# Substitutions in a minibinder against a Streptomyces class F sortase

Target, a class F sortase from Streptomyces: MNHRRLAAAAFAATAAGGVLMAAGWSGHGTPHTPPDAGVIPAASAPPAAGSSRQSPPVSVRGPHGFHAPVTPVAATADGGLGLPDGGDRGGWWALGAAAGSAEGTVLIAGHVDTAAGLGAFAALHHLAPGERIEVIGADRHTYRYTITARRTYRRDALPADLFLPRGAHRIALVTCAGAYDEDNRLYSHNLVLYGTPTPEPMTPGAAELRNLTGFPVSSRVTG

Starting binder, 84 residues: MPTIVDYLEDSFAYYSEKFEKSEKYKEEFKKLKEEFEKLKKEYLEAYKNGSPKLEEIEKKLEKVKFKLNELIYKLGTPPSGIRN

The predicted pose of the binder on its target:
């Protein structure tokens, strides 16, 4: 516990970064896109051994004050992904994977700001590889992910495989970034944070409930 | 909270015009929409009656969701981004 100053510095940088990121994407100058970092999860990796638990997300949270209720969203007439009304919430692309799915991307997007001020997803600008995200499902279960990459894409150039229903399960958190065009009311980029499921230690009670065959559980749980 | 039927209904409505213009995929989309409409009817009946079959019907609707998503991807029209 003698590293609280480093943790406090990280949280202080989070607070300072939050203010900086808000100022940076308000359209007052040069684009403020976070640098790319980490490794995008391989979409071709085999799914983890079958999960019996998956659920539509109803909230998401993480460090740096990141927290939002989540509702389902769909594509819009202009070819984008819709966002919920209000800056305090995120939208889950409901044609995509649910939290905890065996395959595909659970994609949750939200406003970086609104006319009322910073949105809940402004916090994404402070997230980095190694940090953890929790998604609460409609089943009240917590699904945990570790961020592995950060990427910034031009506004209409999100990778199409974010919307593919197959491939190794991962999370994608999306918000706007870069320069703000006042005339068209558009940000120049989208910020994406990628993550993979955080491995969960085997819990003897849970393994027992999942295995009703009476044979050794370890070969199934290690998966 | 919207159900899987609510979301699929909106999605099929949104994509109907796009798939009607596709000579390659319009028939596959039409068949999938017919499958959805049948499952929607079964879902609403099971919901009204409190039937234990509801979970089974939801699993079938998830398969329809997966197939619809694949068709959208093949058509080349997944969402391209978000707008704040």
């Amino acid at each position: 516990m003698n590293h609280r100053r480093l943790a406090a510095a990280a949280f202080a940088a989070t607070a300072a970064g939050g203010v900086l990121m808000a100022a940076g994407w308000s359209g007052h100058g040069t684009p403020h896109t976070p640098p790319d970092a980490g490794v995008i999860p391989a979409a071709s990796a085999p799914p983890a051994a079958g999960s019996s638990r998956q659920s539509p997300p109803v909230s998401v949270r993480g460090p740096h004050g990141f927290h939002a209720p989540v509702t389902p969203v769909a594509a819009t007439a202009d070819g984008g992904l819709g966002l919920p009304d209000g800056g305090d919430r995120g939208g889950w692309w409901a044609l995509g994977a649910a939290a905890g799915s065996a395959e595909g991307t659970v994609l949750i997007a939200g406003h970086v700001d609104t006319a009322a001020g910073l949105g809940a997803f402004a916090a994404l600008h402070h997230l980095a590889p190694g940090e953890r995200i929790e998604v609460i499902g409609a089943d009240r279960h917590t699904y945990r992910y570790t961020i592995t990459a950060r990427r910034t894409y031009r506004r209409d150039a999100l990778p199409a495989d974010l919307f593919l229903p197959r491939g190794a399960h991962r999370i994608a958190l999306v918000t706007c970034a870069g320069a703000y065009d006042e005339d068209n009311r558009l940000y120049s980029h989208n910020l994406v944070l990628y993550g993979t499921p955080t491995p969960e230690p085997m819990t003897p009670g849970a393994a027992e409930l999942r295995n009703l065959t009476g044979f050794p559980v370890s070969s199934r749980v290690t998966g | 909270m919207p159900t899987i039927v609510d979301y699929l209904e909106d999605s099929f409505a949104y994509y109907s015009e796009k798939f009607e213009k596709s000579e390659k995929y319009k028939e596959e989309f039409k068949k999938l929409k017919e499958e959805f409409e049948k499952l929607k009817k079964e879902y609403l009946e099971a919901y009204k009656n409190g039937s234990p079959k509801l979970e089974e019907i939801e699993k079938k609707l998830e398969k329809v969701k997966f197939k619809l998503n694949e068709l959208i991807y093949k058509l080349g029209t997944p969402p391209s981004g978000i707008r704040n």

The site consists mostly of target loops, with some strand and helix. The binder's first and third helices lie near target Ala94, Leu95 and Pro165, and its C-terminal tail runs past target Phe163 and Leu81 toward His111 and Cys176. All structures and outcomes here are predictions, with no experimental affinity data behind them. Each candidate carries substitutions in the binder and is compared with the parent sequence, the best design up to that point.

## Glutamate 70 to phenylalanine, proline 79 to leucine

This candidate underperforms badly in silico and cannot be placed reliably on the target. In the parent, helix 3's Glu70 forms a salt bridge with target Arg166, while the tail's Pro79 rests against target Gly80, Leu81 and Phe163. Phenylalanine removes the charge and leucine loosens the backbone, so either could be responsible.

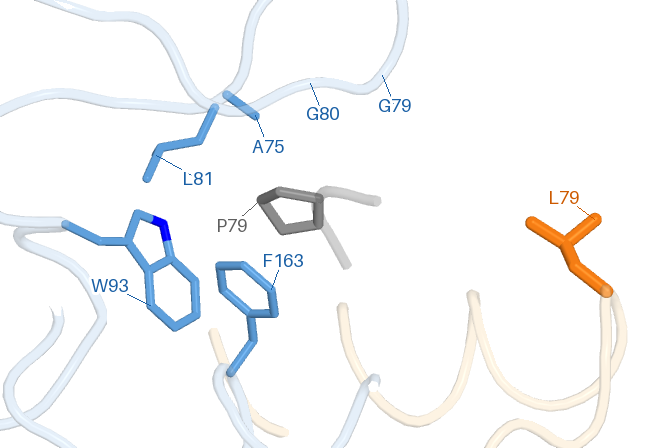
Proline 79 to leucine, laid onto the parent's pose near target Leu81 and Phe163, with the old side chain gray, the new one orange and target residues blue. In every panel, a dashed line is a polar contact in that particular model; some don't hold up in repeat predictions, and the text doesn't count them.

## Tyrosine 7 to phenylalanine, lysine 65 to leucine, isoleucine 72 to threonine, serine 80 to glycine

Together these are predicted to be harmful, and the pose becomes uncertain. The parent's Tyr7 contacts target Val73 and Ala94, Ile72 grazes target Leu95, and Ser80 touches target Asp156. Binder Lys65 hydrogen-bonds to the target backbone at Ala94 and Gly96, which a leucine side chain cannot do, though that loss is not tested alone.

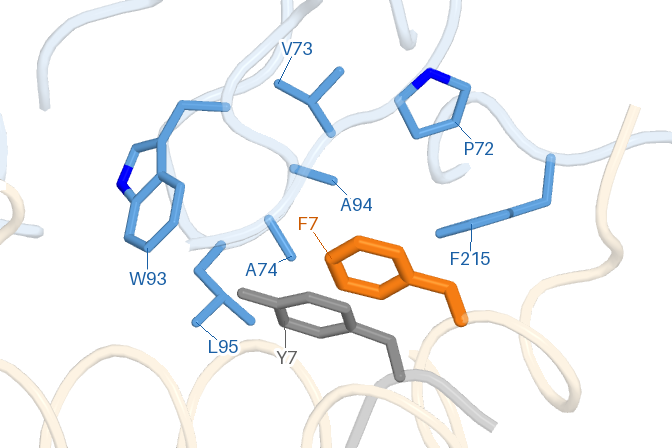
Tyrosine 7 to phenylalanine, near target Val73, Ala94 and Leu95.

## Asparagine 69 to aspartate, tyrosine 73 to phenylalanine

The pair underperforms by a wide margin in silico, leaving no dependable model of the complex. In helix 3 of the parent, Asn69 hydrogen-bonds to the backbone of target Leu95 and Phe163, and Tyr73 lies against target Ala160 and Leu164. Aspartate puts a charge in place of a hydrogen-bond donor and phenylalanine drops a hydroxyl; their effects cannot be separated.

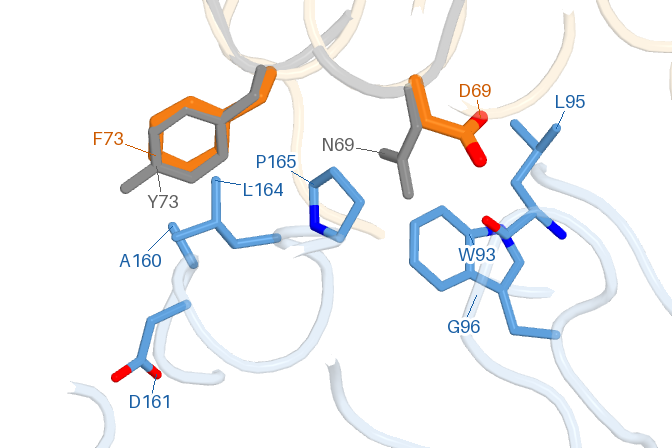
Asparagine 69 to aspartate and tyrosine 73 to phenylalanine, laid onto the parent's pose near target Leu95, Ala160 and Leu164.

## Asparagine 69 to phenylalanine

Phenylalanine is predicted to be harmful, again with an unresolved pose. The surrounding target residues Trp93, Leu95 and Pro165 are hydrophobic, but a bulky ring cannot replace asparagine's hydrogen bonds. The position probably needs a compact, neutral donor, which would also fit the aspartate result.

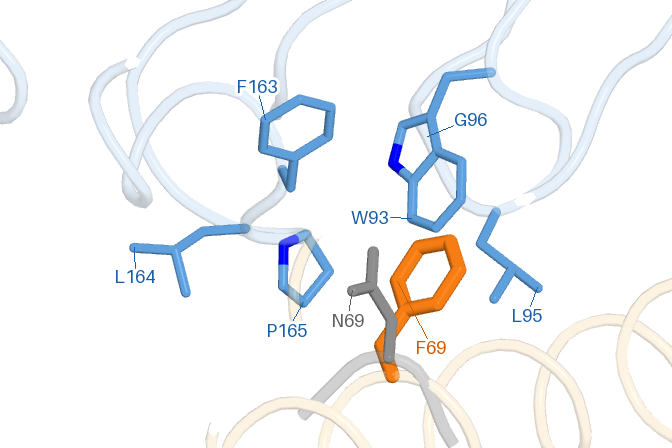
Asparagine 69 to phenylalanine, near target Trp93, Leu95 and Pro165.

## Methionine 1 to histidine, serine 11 to threonine, phenylalanine 66 to leucine, isoleucine 72 to proline

In silico, this set severely underperforms and yields no trustworthy placement. The parent's Met1 only brushes target Val58, as Ser11 and Ile72 do target Leu95, while Phe66 sits against target Pro165. Proline within helix 3 may distort the helix, but it is one of four possible causes.

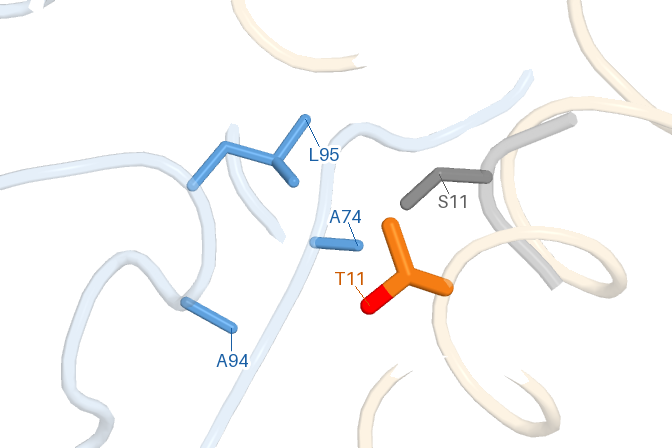
Serine 11 to threonine, near target Ala74, Ala94 and Leu95.

## Isoleucine 82 to glutamine

This single substitution is predicted to be very harmful, and the binder's position is no longer well defined. In the parent's tail, Ile82 fills a pocket lined by target Leu81, Leu83, Ala109, Val174, Thr175 and Cys176. A polar amide probably gives up water there without finding adequate hydrogen-bond partners.

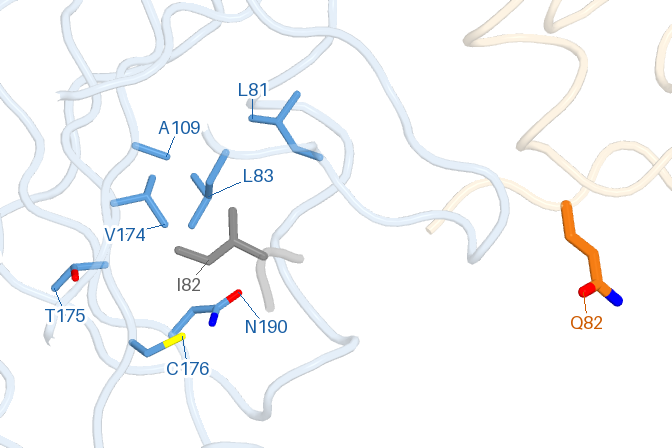
Isoleucine 82 to glutamine, laid onto the parent's pose among target Leu81, Leu83, Val174 and Cys176.

## Proline 78 to histidine, serine 80 to glycine

These tail substitutions outperform the parent sequence in silico. Binder His78 keeps proline's contacts with target Ala160 and Phe163. Binder Gly80 retains the backbone hydrogen bonds to target Gly79, Ala157 and Leu158 but no longer touches target Asp156. Binder Tyr73 also reaches target Phe163, while Asn69 loses its bond to that residue. A more flexible tail may settle more easily, though neither substitution can be credited alone. Both are carried forward.

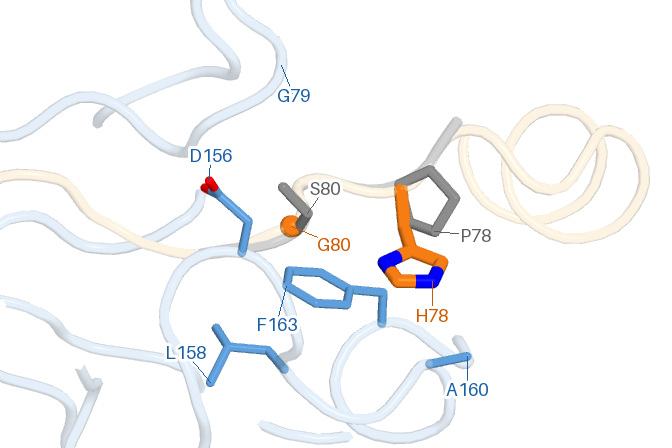
Serine 80 to glycine and proline 78 to histidine, near target Gly79, Asp156, Ala160 and Phe163.

## Tyrosine 7 to valine

Valine is predicted to be helpful and joins the parent sequence. Both side chains at this helix 1 position touch target Ala94, so the contacts do not explain the gain. A small hydrophobic group may simply fit more comfortably than a ring.

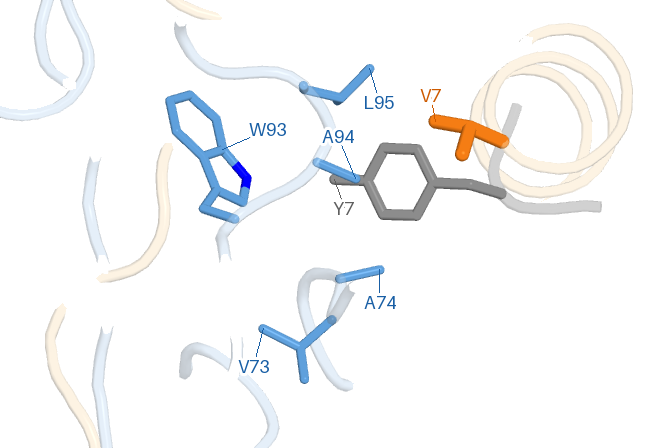
Tyrosine 7 to valine, near target Val73, Ala94 and Leu95.

## Serine 11 to leucine, phenylalanine 66 to isoleucine, isoleucine 82 to histidine, arginine 83 to asparagine

The candidate underperforms heavily in silico, with no reliable pose. In the current parent, Ser11 contacts target Leu95, Phe66 contacts target Pro165 and Arg166, and Arg83 pairs with target Asp156. Asparagine cannot keep that salt bridge, and histidine brings polarity into the pocket that Ile82 occupies. The latter echoes the glutamine result but is not isolated here.

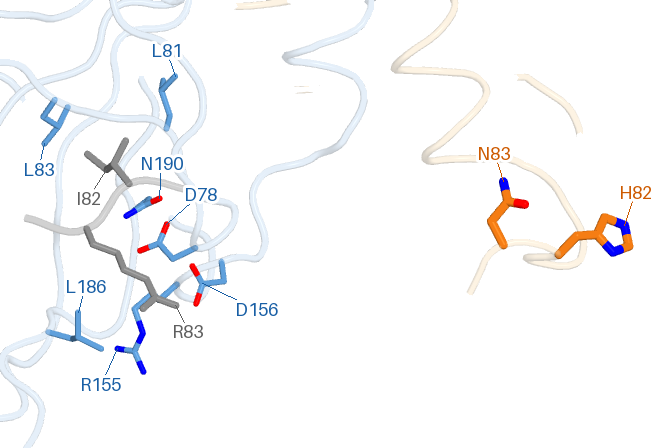
Isoleucine 82 to histidine and arginine 83 to asparagine, laid onto the parent's pose near target Leu81, Leu83, Asp156 and Leu186.

## Arginine 83 to lysine

This tail substitution is predicted to be harmless, performing about as well as the parent, and is not adopted. Lysine trades the salt bridge with target Asp156 for one with target Asp78, avoids the like charge of target Arg155, and still touches target Leu186. Either long cation seems able to find an acidic partner.

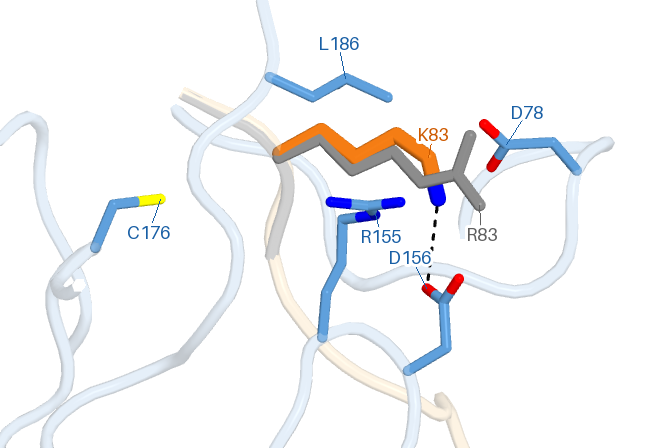
Arginine 83 to lysine, near target Asp78, Arg155, Asp156 and Leu186.

## Proline 2 to leucine, glutamate 70 to arginine, glycine 80 to alanine, arginine 83 to histidine

The combination is predicted to be strongly harmful. Binder Leu2 keeps the contact with target Pro72, and Ala80 adds one with target Asp156. Binder Arg70 replaces the salt bridge to target Arg166 with a like-charge encounter, while His83 offers hydrogen bonds to target Asp78 and Asp156 in place of a salt bridge. Poorer charge matching is a plausible cause, shared among untested alternatives.

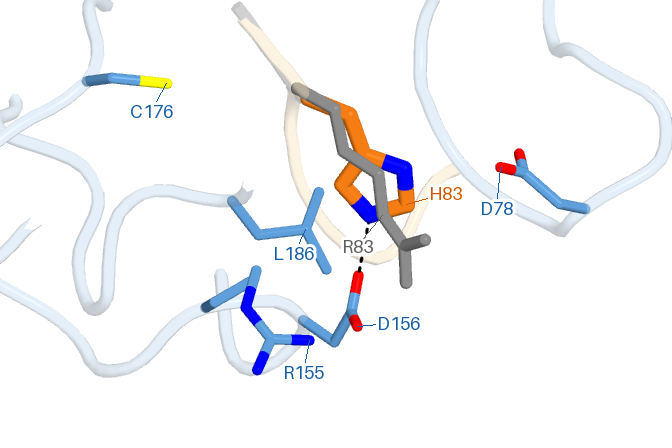
Arginine 83 to histidine, near target Asp78, Arg155 and Asp156.

## Histidine 78 to proline, glycine 80 to serine

Restoring the starting tail underperforms sharply in silico. Binder Pro78 touches target Phe163 but not Ala160. Binder Ser80 adds a hydrogen bond to target Gly79 and regains contact with target Asp156, yet these additions do not rescue the candidate. The result supports His78 and Gly80 as a pair.

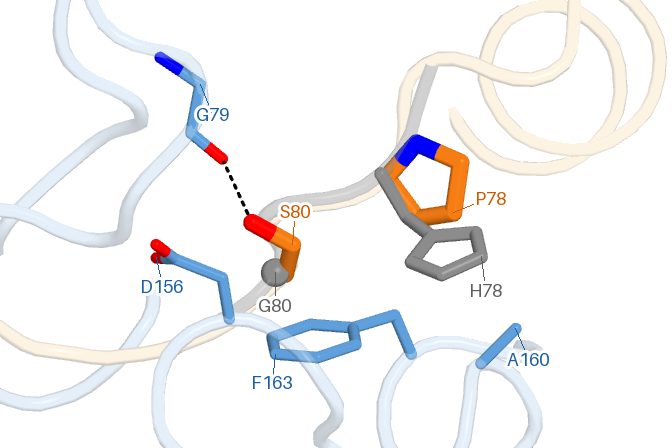
Glycine 80 to serine and histidine 78 to proline, near target Gly79, Asp156, Ala160 and Phe163.

## Tyrosine 15 to tryptophan

On its own, tryptophan is predicted to be harmful. Tyrosine in helix 1 only skims target Ala75 and Leu95, whereas the larger ring presses against both. Binder Met1, Asn69 and Pro79 also gain contacts, so the visible interface does not account for the decline.

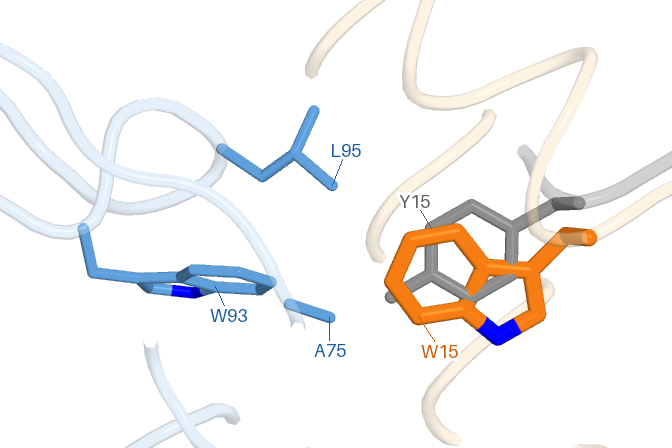
Tyrosine 15 to tryptophan, near target Ala75, Trp93 and Leu95.

## Phenylalanine 66 to aspartate, glycine 81 to leucine

Here the candidate greatly underperforms the parent in silico. Binder Asp66 loses the ring's contacts with target Pro165 and Arg166, and forms no lasting salt bridge. Binder Leu81 keeps its backbone bond to target Leu81 and touches target Arg155, but neighboring Gly80 loses its bonds to target Ala157 and Leu158. Lost helix packing and a displaced tail may both contribute.

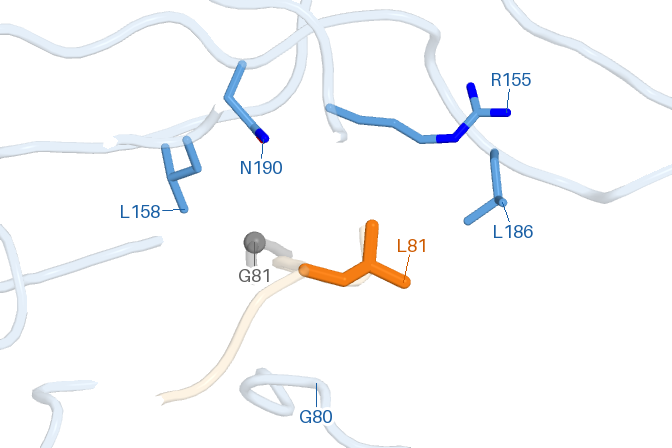
Glycine 81 to leucine, near target Arg155, Leu158 and Leu186.

## Tyrosine 15 to tryptophan, tyrosine 47 to glutamate, leucine 75 to serine, arginine 83 to lysine

This set outperforms the parent by a large margin in silico, and all four are carried forward. Binder Trp15 now lies against target Trp93 and Leu95, and Lys83 again pairs with target Asp78. Binder Val7 gains contact with target Leu95 and Pro79 with target Trp93, while Lys65 loses its bond to target Ala94.

Positions 47 and 75, in binder helices 2 and 3, make no persistent target contact before or after. Since Trp15 alone is predicted to be harmful and Lys83 alone harmless, the gain appears to depend on the combination or on the two noncontacting positions, perhaps through how the helices sit.

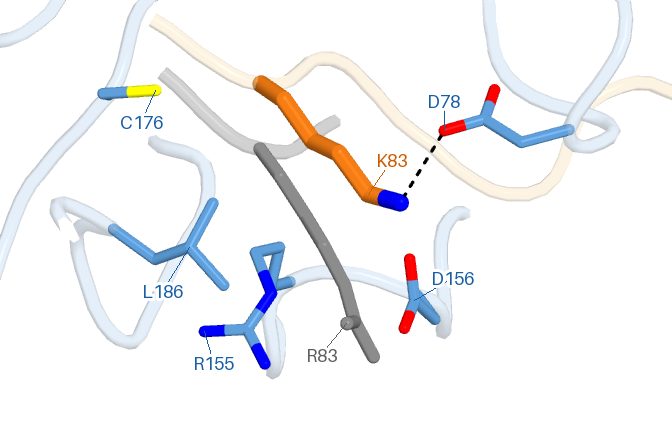
Arginine 83 to lysine, near target Asp78, Asp156 and Leu186.

## Glutamate 58 to asparagine, isoleucine 82 to tyrosine

A large harmful effect is predicted for this pair. Binder position 58, in helix 3, stays clear of the target. Binder Tyr82 reaches target Leu107, Ala109 and Leu158 but leaves Thr175 and Cys176, and binder Gly81 loses its backbone bond to target Leu81. The ring may be too large to sit in the pocket without shifting the tail, although a contribution from Asn58 cannot be excluded.

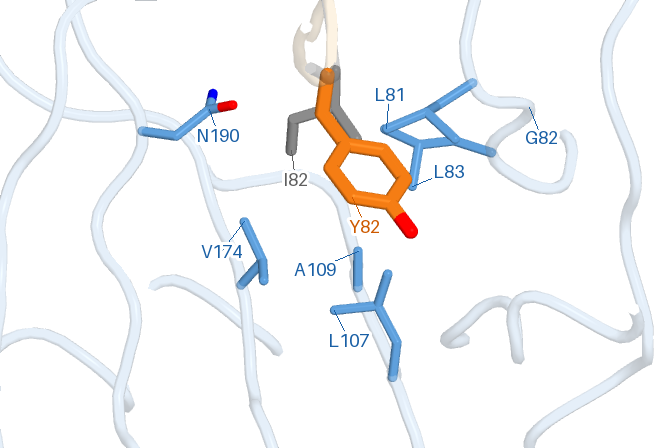
Isoleucine 82 to tyrosine, among target Leu81, Leu83, Leu107, Ala109 and Val174.

## Glutamate 9 to tyrosine

Tyrosine is predicted to be harmless but brings no clear gain, so the parent stands. Neither side chain at this helix 1 position engages the target consistently, which fits the unchanged outcome.

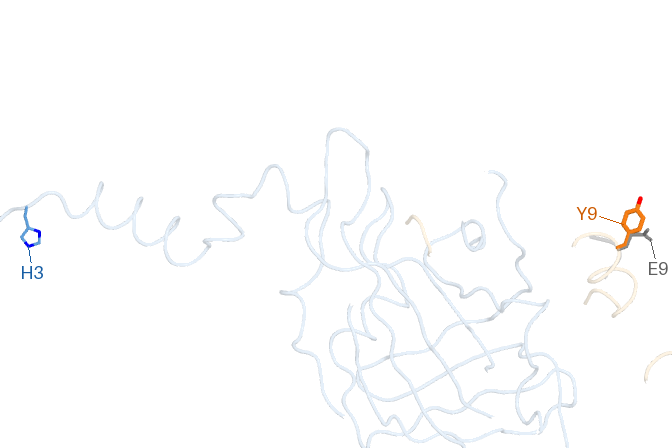
Glutamate 9 to tyrosine, with target His3.

## What the predictions favor

The best design combines binder Val7, Trp15, Glu47, Ser75, His78, Gly80 and Lys83. It far outperforms the starting binder in silico, and its interface is modelled with confidence.

Final binder: MPTIVDVLEDSFAYWSEKFEKSEKYKEEFKKLKEEFEKLKKEYLEAEKNGSPKLEEIEKKLEKVKFKLNELIYKSGTHPGGIKN

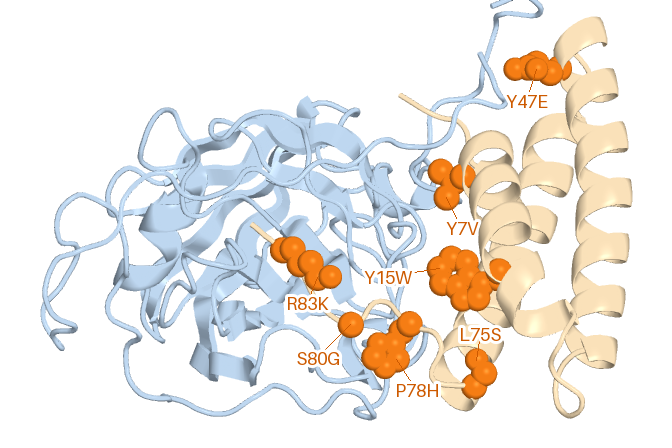
The final complex, with the target pale blue, the binder pale orange and the side chains that differ from the start as orange spheres.

The predictions favor a tail that bonds to the target through its backbone, with glycines at binder positions 80 and 81 following His78 and Pro79 against target Phe163. Binder position 82 suits a branched hydrophobic side chain such as isoleucine, and position 83 a long cation near target Asp78 and Asp156. Binder Asn84, never varied, hydrogen-bonds to target His111, Val112 and Asp113.

On the helices, the favored arrangement has a small hydrophobic residue at binder position 7, a neutral amide at 69, Phe66 against target Pro165, and Glu70 opposite target Arg166. Binder Trp15 is supported only alongside its accompanying substitutions.

The clearest things to avoid are a polar amide at binder position 82 and a bulky ring at 69. Candidates with several substitutions also caution against rings at 82, bulk at 81, a positive charge at 70 and proline within helix 3. Added contacts alone do not ensure better predicted binding.